Fitting a nanobody to an arginine-rich helical surface

How does a binder grip a surface crowded with arginines? Each offers a charged tip that favors acids and hydrogen-bond acceptors, and a hydrocarbon stem that can rest against nonpolar groups. Our site, on a DUF4129 domain-containing protein from Methanoculleus, mixes these with glutamates and aromatic rings across helices and loops. Every structure and binding effect described here is a computed prediction, not a measurement.

The target: MEEREIPPVEIGDLPPREAATLLFRALRARLGIPETKTPRNCARIAPDHAAFFERYELIRYAGEVPTEEELQWMKKEARGDEHAA

The starting nanobody: QVQLQESGGGLVQAGGSLRLSCAASGGTSSIEAMGWFRQAPGKEREFVAASMWSDPTTYYADSVRGRFTISRDNAKNTVYLEMNSLKPEDTAVYYCAAILKDDESMSDYGGYRFWGQGTQVTVSS

Co-folded model of the target and the binder:
């Protein structure tokens, strides 16, 4: 049974890396990308979102911490608010 | 579950070299990445270097880039950290850490949730 709705992401109190992971999961799910794909694989599969996945790659593997500003744009991108149409 | 065992730490003079090893056992087919962190007395544990398991991608902290090299031997489930041009500031306990493919949990250190016991590196001036 597939979930059609992306639940609201509550990141205000989470540590920054945990917040980024929830946003990564949300974007991957919205794009229909299998959970077995690494952030690097996701960037190749969905190049319109490559900056998101490439930033998450460094957070996950290279110990980087997202800033609050980065979390805000990641949240916006994970929700899908930006579109040309 | 995956278990990590570091070796190769010790005392070395500034300018010297040292190679650390980290052997993984138990559940090793699930490894996504392995890496090294370090913690000096009175400081927070910090990222040093990491290697993806299935492709040649590596990551380095700026403070060690050009001096340290991470490599891996997939057949032995082992990663290595070759440390050259060592400085007293590199003195720390070095921890091996791993990320598993199906574990997206985060810590203060990224996706690394499995850790070795640490090996001491002391660089004398």
């Amino acid at each position: 049974m597939e979930e059609r709705e992306i639940p609201p992401v509550e990141i205000g109190d989470l540590p920054p890396r945990e917040a980024a992971t929830l946003l990564f999961r949300a974007l991957r799910a919205r794009l229909g990308i299998p959970e077995t794909k690494t952030p690097r694989n996701c960037a190749r599969i969905a190049p319109d979102h490559a900056a998101f996945f490439e930033r998450y790659e460094l957070i996950r593997y290279a110990g980087e911490v997202p800033t609050e500003e980065e979390l805000q744009w990641m949240k916006k991108e994970a929700r899908g608010d930006e579109h040309a149409a | 579950q995956v278990q990590l065992q570091e070796s190769g730490g010790g005392l070395v003079q500034a300018g010297g070299s040292l190679r650390l090893s980290c052997a993984a056992s138990g559940g090793t087919s699930s490894i996504e990445a392995m890496g090294w962190f370090r913690q000096a007395p009175g400081k927070e544990r910090e990222f040093v270097a990491a290697s993806m398991w299935s492709d040649p991608t590596t990551y380095y902290a700026d403070s060690v880039r050009g001096r340290f090299t991470i490599s891996r031997d997939n057949a032995k489930n082992t990663v290595y950290l070759e440390m050259n041009s060592l400085k007293p500031e590199d003195t720390a306990v070095y921890y091996c850490a791993a990320i598993l493919k199906d574990d997206e949990s985060m810590s203060d250190y990224g996706g690394y949730r499995f850790w070795g016991q640490g090996t001491q590196v002391t660089v004398s001036s």

Numbering runs sequentially along each chain, not by an antibody scheme. Initially, the binder's CDR1, CDR2 and CDR3 loops converge on target Tyr61, while CDR3 also reaches target Arg17, Arg25, Arg28 and Arg60. All edits are to the binder, and each step is compared with the parent sequence, the best design so far.

Step 1. Do methionine 52 to arginine in CDR2 and serine 107 to threonine in CDR3 make this binder stickier? Prediction: no, less sticky, so the parent stays. Met52 packs against target Tyr61. Arginine keeps that contact and pairs with target Glu57, but brings positive charge beside target Arg40, a plausible cost. Thr107 finds no steady partner, and the binder shifts.

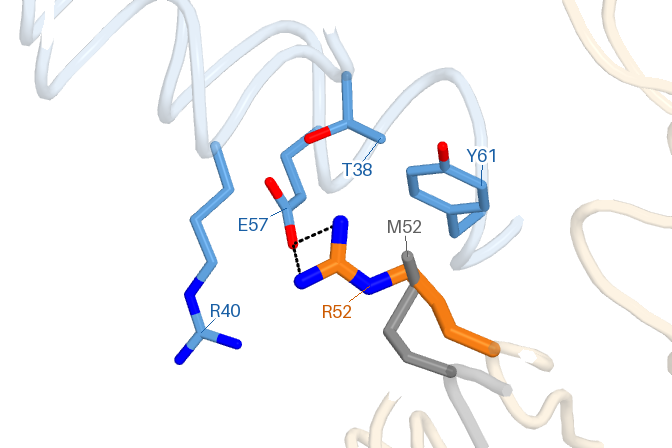
Methionine 52 to arginine near target Arg40, Glu57 and Tyr61, with the old side chain gray, the new orange and target residues blue. Only one of the repeated predictions is pictured each time, with dashes for its possible hydrogen bonds; some don't hold up in repeat predictions, and the text doesn't count them.

Step 2. What is the verdict on glutamate 104 to asparagine and tyrosine 112 to valine, both in CDR3? Prediction: unfavorable, weaker binding, and neither is kept. Asn104 trades salt bridges with target Arg25 and Arg28 for hydrogen bonds to them and target Glu35. Tyr112 packs against target Tyr61 and hydrogen-bonds to its backbone, while valine does neither. Either loss could matter.

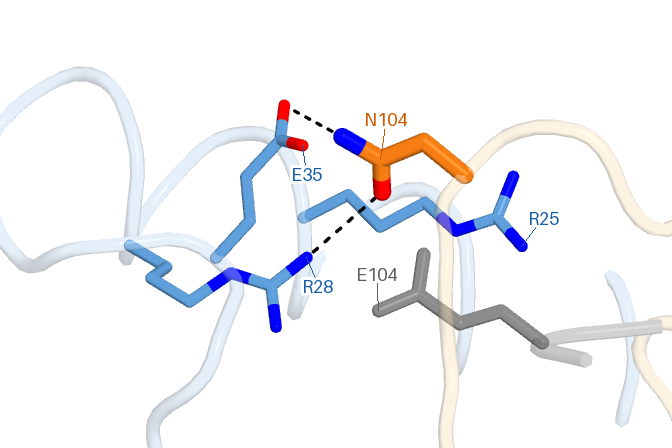
Glutamate 104 to asparagine beside target Arg25, Arg28 and Glu35.

Step 3. Is the version with serine 105 to threonine and serine 107 to tyrosine a better binder than the parent sequence? Prediction: yes, it is better, and becomes the parent. CDR3 position 105 goes from grazing target Arg25 to grazing Arg60, while position 107 still only brushes target Arg17. These faint contacts do not explain the gain.

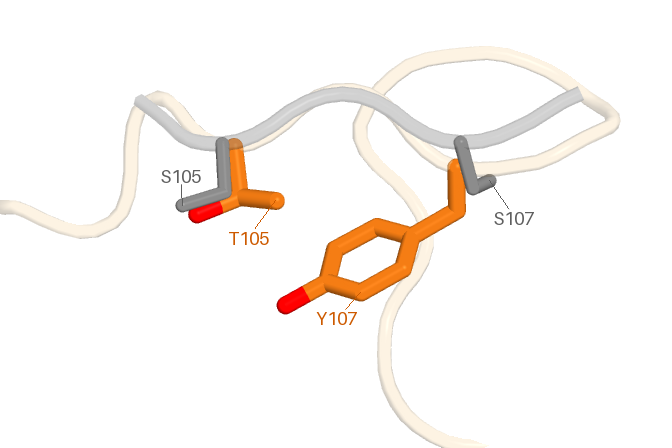
Serine 105 to threonine and serine 107 to tyrosine, with no target residue close enough to draw.

Step 4. Do tyrosine 107 to aspartate and tyrosine 109 to aspartate make the binder stickier? Prediction: no, much less sticky, so both tyrosines stay. Each only skims target Arg17, and neither aspartate forms a salt bridge. Asp107 lies near target Glu18, possibly inviting repulsion, and the binder's Met106 loses its packing against target Arg17 and Tyr56.

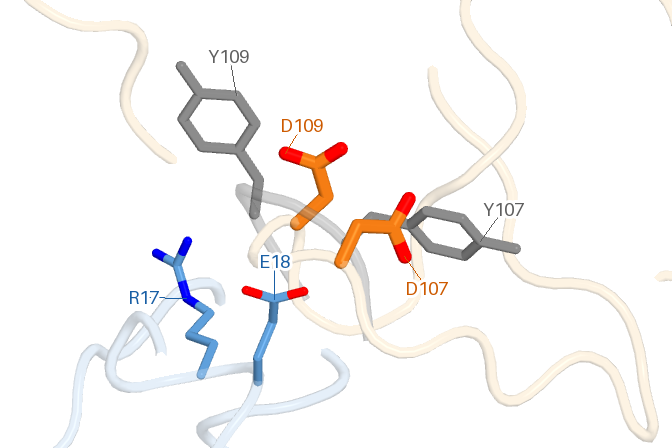
Tyrosine 107 to aspartate and tyrosine 109 to aspartate near target Arg17 and Glu18.

Step 5. What is the verdict on aspartate 108 to phenylalanine and tyrosine 109 to asparagine? Prediction: unfavorable, weaker binding, and the parent stands. Asp108 makes a backbone hydrogen bond to target Arg17, whereas phenylalanine merely grazes target Arg25. Asn109 stays peripheral. The binder repositions and its Glu104 loses both salt bridges, suggesting a disturbed CDR3.

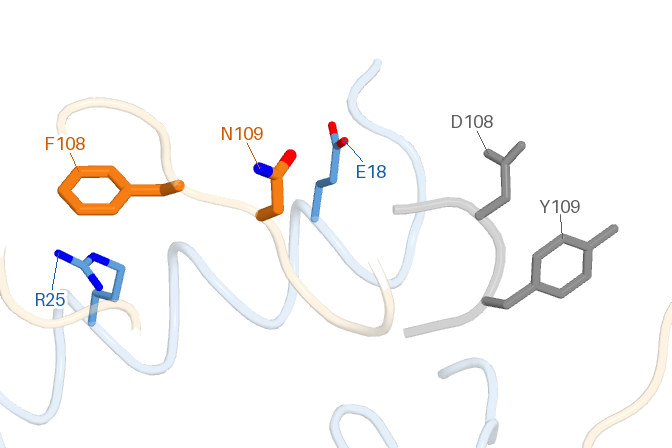
Aspartate 108 to phenylalanine and tyrosine 109 to asparagine near target Glu18 and Arg25.

Step 6. Does the version with methionine 52 to arginine and aspartate 55 to glycine outdo the parent sequence? Prediction: no, it is a far poorer binder and is dropped. Arg52 again adds a salt bridge with target Glu57 to its Tyr61 packing, and again the binder shifts. Neither residue at 55 holds the target, though glycine may loosen CDR2.

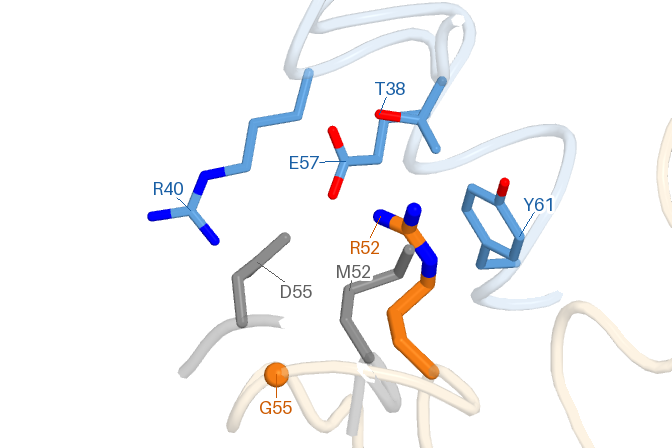
Methionine 52 to arginine and aspartate 55 to glycine, with target Thr38, Arg40, Glu57 and Tyr61.

Step 7. Do methionine 52 to leucine and glutamate 104 to tryptophan make the binder stickier? Prediction: yes, stickier, and both carry forward. Leu52 keeps target Tyr61 and also leans on Arg40. Trp104 gives up the salt bridges but packs against target Phe24, Arg25, Arg28, Pro39 and Arg60. A broad ring probably suits these arginine stems and nonpolar neighbors, although the two edits share the credit.

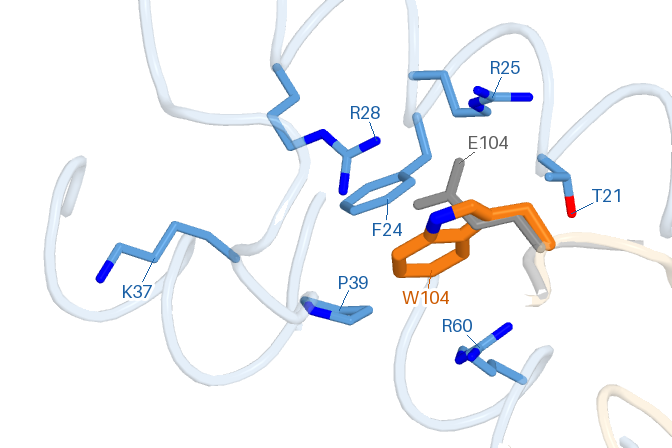
Glutamate 104 to tryptophan among target Phe24, Arg25, Arg28, Pro39 and Arg60.

Step 8. What is the verdict on glutamate 32 to glutamine in CDR1 and aspartate 108 to asparagine? Prediction: unfavorable, weaker binding, so neither is retained. Gln32 preserves the contacts with target Thr38 and Tyr61, but the salt bridge to target Arg60 becomes a hydrogen bond. Asn108 keeps its backbone bond to target Arg17. The lost ion pair is the likelier cost.

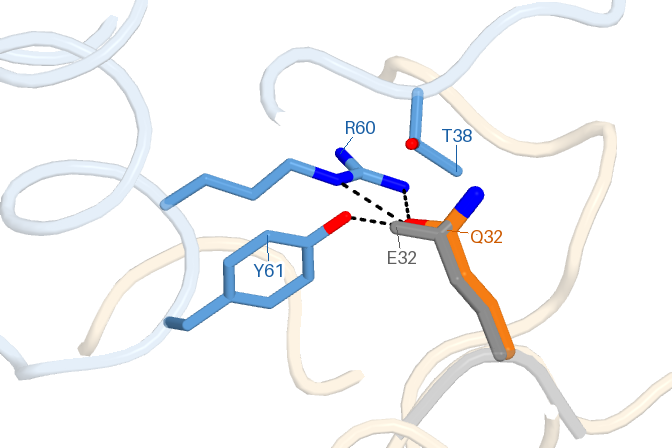
Glutamate 32 to glutamine beside target Thr38, Arg60 and Tyr61.

Step 9. Is the version with leucine 52 to methionine and tyrosine 59 to phenylalanine, both in CDR2, a better binder? Prediction: no, it is poorer, and the parent remains. Met52 lets go of target Arg40. Phe59 still packs against target Glu57, Leu58 and Tyr61 and adds Ala62, but lacks the hydroxyl that bonds to Glu57. Both losses may contribute.

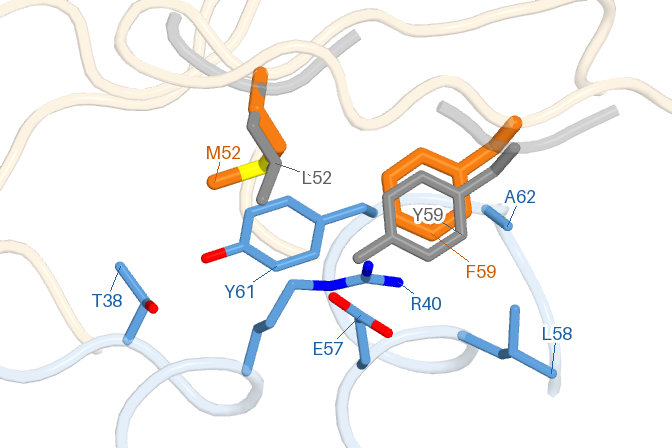
Leucine 52 to methionine and tyrosine 59 to phenylalanine near target Arg40, Glu57, Leu58 and Tyr61.

Step 10. Do aspartate 55 to glutamate and tryptophan 104 to glutamine make the binder stickier? Prediction: no, less sticky, and both are discarded. The salt bridge that Asp55 has made since step 7 moves from target Arg44 to Arg40. Gln104 touches target Arg25 and hydrogen-bonds to Glu35, apparently a poor exchange for the ring's broad packing.

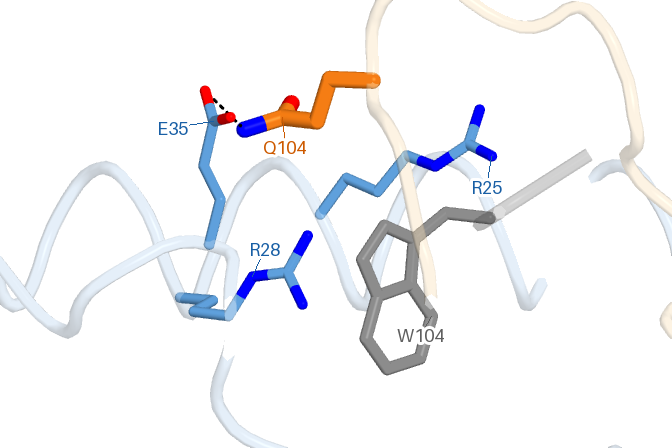
Tryptophan 104 to glutamine beside target Arg25, Arg28 and Glu35.

Step 11. What is the verdict on glutamate 32 to leucine and glycine 110 to phenylalanine in CDR3? Prediction: strongly unfavorable, much weaker binding, so the parent stays. Leu32 loses all of glutamate's contacts, including those with target Arg60 and Tyr61. Phe110 packs against target Arg17, which glycine only brushes. Together with step 8, this suggests that position 32 wants an acid.

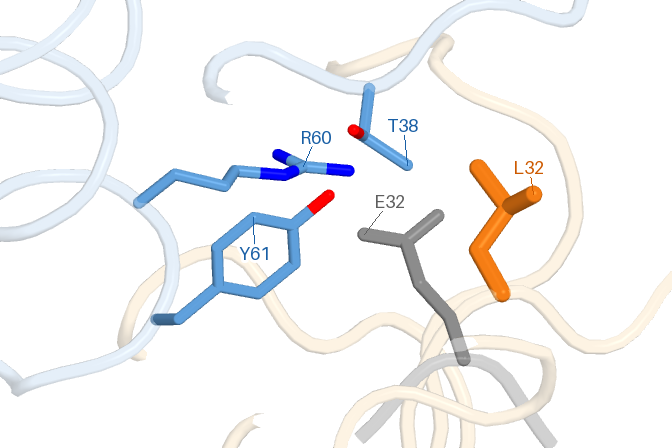
Glutamate 32 to leucine near target Thr38, Arg60 and Tyr61.

Step 12. Does the version with leucine 100 to isoleucine and glycine 111 to threonine, both in CDR3, outdo the parent sequence? Prediction: no, it is poorer and is set aside. Both original residues make backbone hydrogen bonds with target Arg60. Both bonds vanish as the binder shifts, though Thr111 packs there. Branching close to the backbone may hinder this approach.

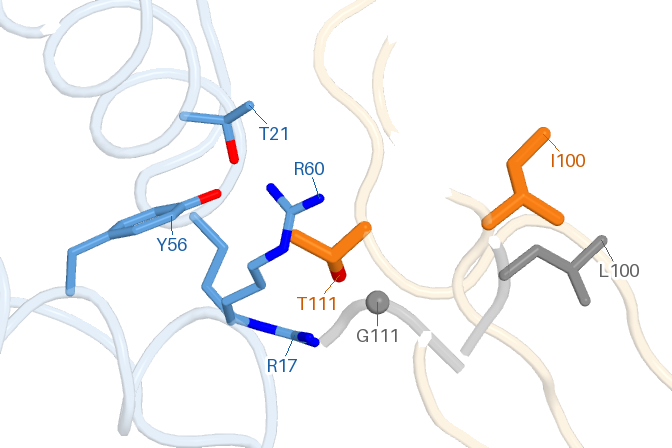
Leucine 100 to isoleucine and glycine 111 to threonine near target Arg17, Thr21, Tyr56 and Arg60.

Step 13. Do tyrosine 109 to isoleucine and glycine 111 to aspartate make the binder stickier? Prediction: no, far less sticky, and neither survives. Ile109 only skims target Thr21 and Arg25. Asp111 gains a salt bridge with target Arg17 but loses the backbone bond to Arg60, and the binder moves. This position may have no room for a side chain.

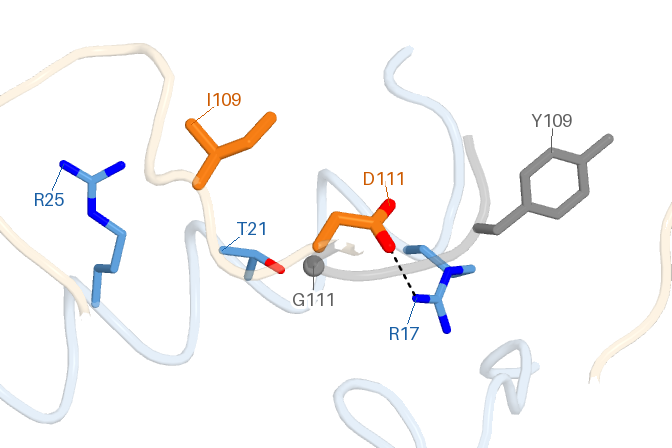
Tyrosine 109 to isoleucine and glycine 111 to aspartate near target Arg17, Thr21 and Arg25.

Step 14. What is the verdict on tyrosine 109 to lysine and tyrosine 112 to valine? Prediction: strongly unfavorable, much weaker binding, leaving the parent in place. Neither new residue holds the target. Position 112 again loses target Tyr61, and the binder shifts, its Trp104 slipping off target Phe24 and Arg25. Valine seems too short to replace the ring.

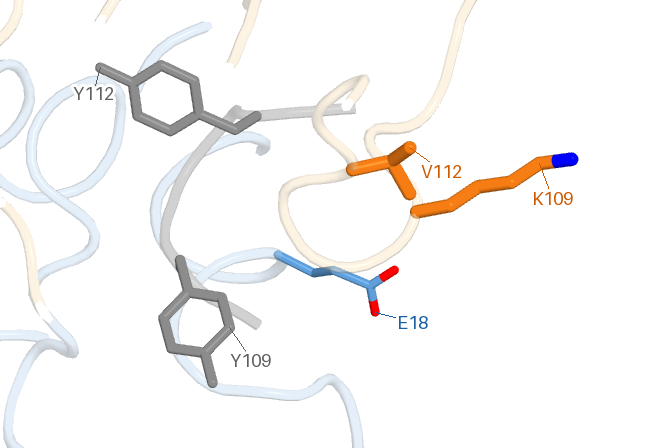
Tyrosine 109 to lysine and tyrosine 112 to valine, with target Glu18.

Step 15. Is the version with leucine 52 to aspartate, leucine 100 to glutamine, tryptophan 104 to phenylalanine and tyrosine 112 to glutamine a better binder? Prediction: no, it is far poorer and is dropped. Asp52 only grazes target Arg40 and Tyr61, and Gln112 loses Tyr61 altogether. Gln100 keeps the backbone bond to target Arg60, while Phe104 relocates toward target Glu18 and Thr21. No single edit can take the blame.

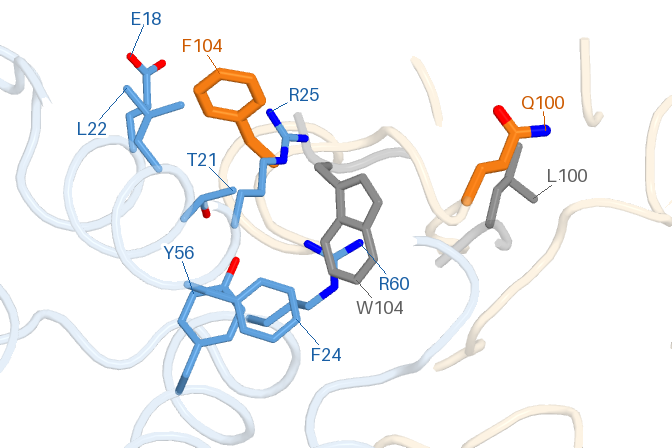
Tryptophan 104 to phenylalanine and leucine 100 to glutamine near target Glu18, Thr21, Arg25 and Arg60.

Step 16. Do aspartate 55 to glutamate and tyrosine 112 to tryptophan make the binder stickier? Prediction: no, much less sticky, so the parent holds. Glu55 again swaps target Arg44 for Arg40. Trp112 still packs against target Tyr61, but its hydrogen bond goes to the Arg60 backbone instead, and the binder shifts. Tyrosine's particular shape and hydroxyl may matter.

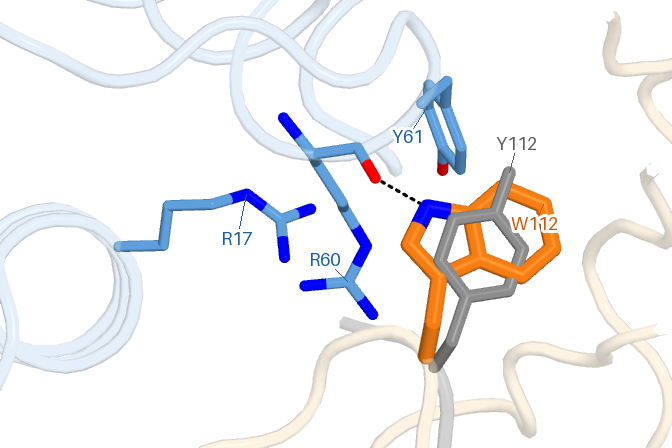
Tyrosine 112 to tryptophan beside target Arg17, Arg60 and Tyr61.

Step 17. What is the verdict on alanine 33 to valine in CDR1 and threonine 57 to tyrosine in CDR2? Prediction: indifferent, no real change in binding, and the parent stays. Val33 packs against target Tyr61 as alanine does. Position 57 keeps its packing against target Arg40, and its hydrogen bond moves there from Arg44. These look like even trades.

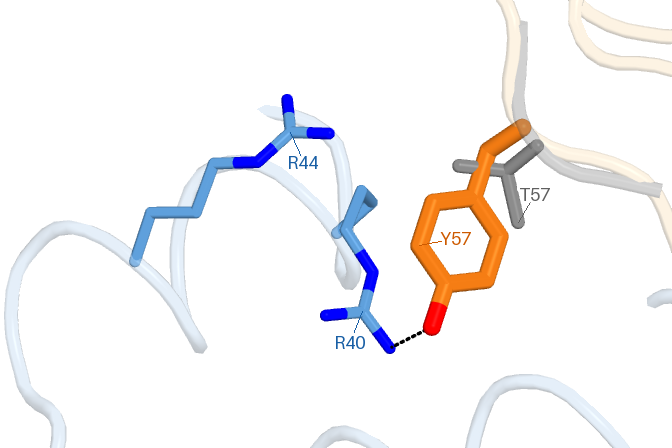
Threonine 57 to tyrosine beside target Arg40 and Arg44.

Step 18. Does the version with tryptophan 53 to methionine, serine 54 to aspartate, aspartate 55 to glutamine and aspartate 108 to proline outdo the parent sequence? Prediction: yes, it is the better binder, and all four are kept. CDR2 positions 53 and 54 have no steady partner before or after. Gln55 exchanges the salt bridge with target Arg44 for a hydrogen bond to Arg40. Pro108 retains the backbone bond to target Arg17 and may stiffen CDR3, but no edit's contribution is isolated.

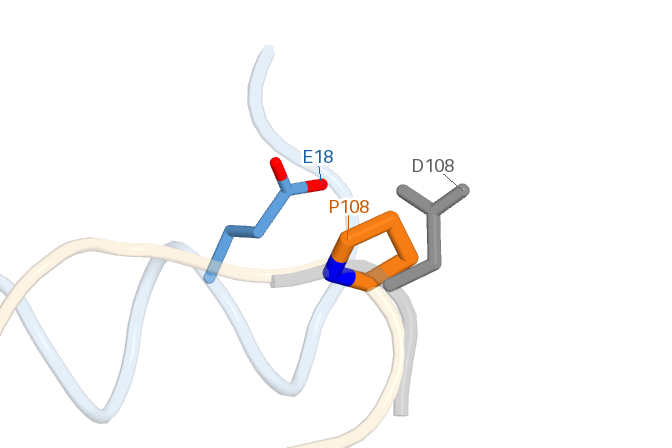
Aspartate 108 to proline near target Glu18.

The best design combines steps 3, 7 and 18. It is predicted to bind far better than the start, with a confidently modelled interface.

Its sequence: QVQLQESGGGLVQAGGSLRLSCAASGGTSSIEAMGWFRQAPGKEREFVAASLMDQPTTYYADSVRGRFTISRDNAKNTVYLEMNSLKPEDTAVYYCAAILKDDWTMYPYGGYRFWGQGTQVTVSS

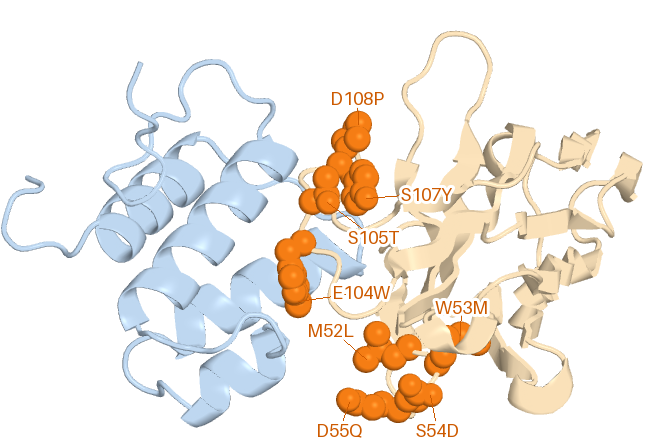
The final complex, target pale blue and binder pale orange, with side chains changed from the start as orange spheres.

So what does this target want? Edits come in groups, so each assignment is an inference. Around target Tyr61, the predictions favor a binder with nonpolar Ala33, Leu52 and Ile99, plus Tyr59 bonding to target Glu57 and Tyr112 bonding to the Tyr61 backbone. For target Arg60, they favor an acid at binder position 32 and backbone hydrogen bonds from binder residues 100, 103 and 111, the last a glycine. They favor tryptophan at 104 against target Phe24, Pro39 and the nearby arginines, and neutral polar groups at 55 and 57 for target Arg40.

The predictions discourage charge at binder position 52, side chains at 111, and replacing Tyr112 or even the lightly engaged Tyr109. Despite all the arginines, they give little reason to add salt bridges at the expense of packing or backbone contacts.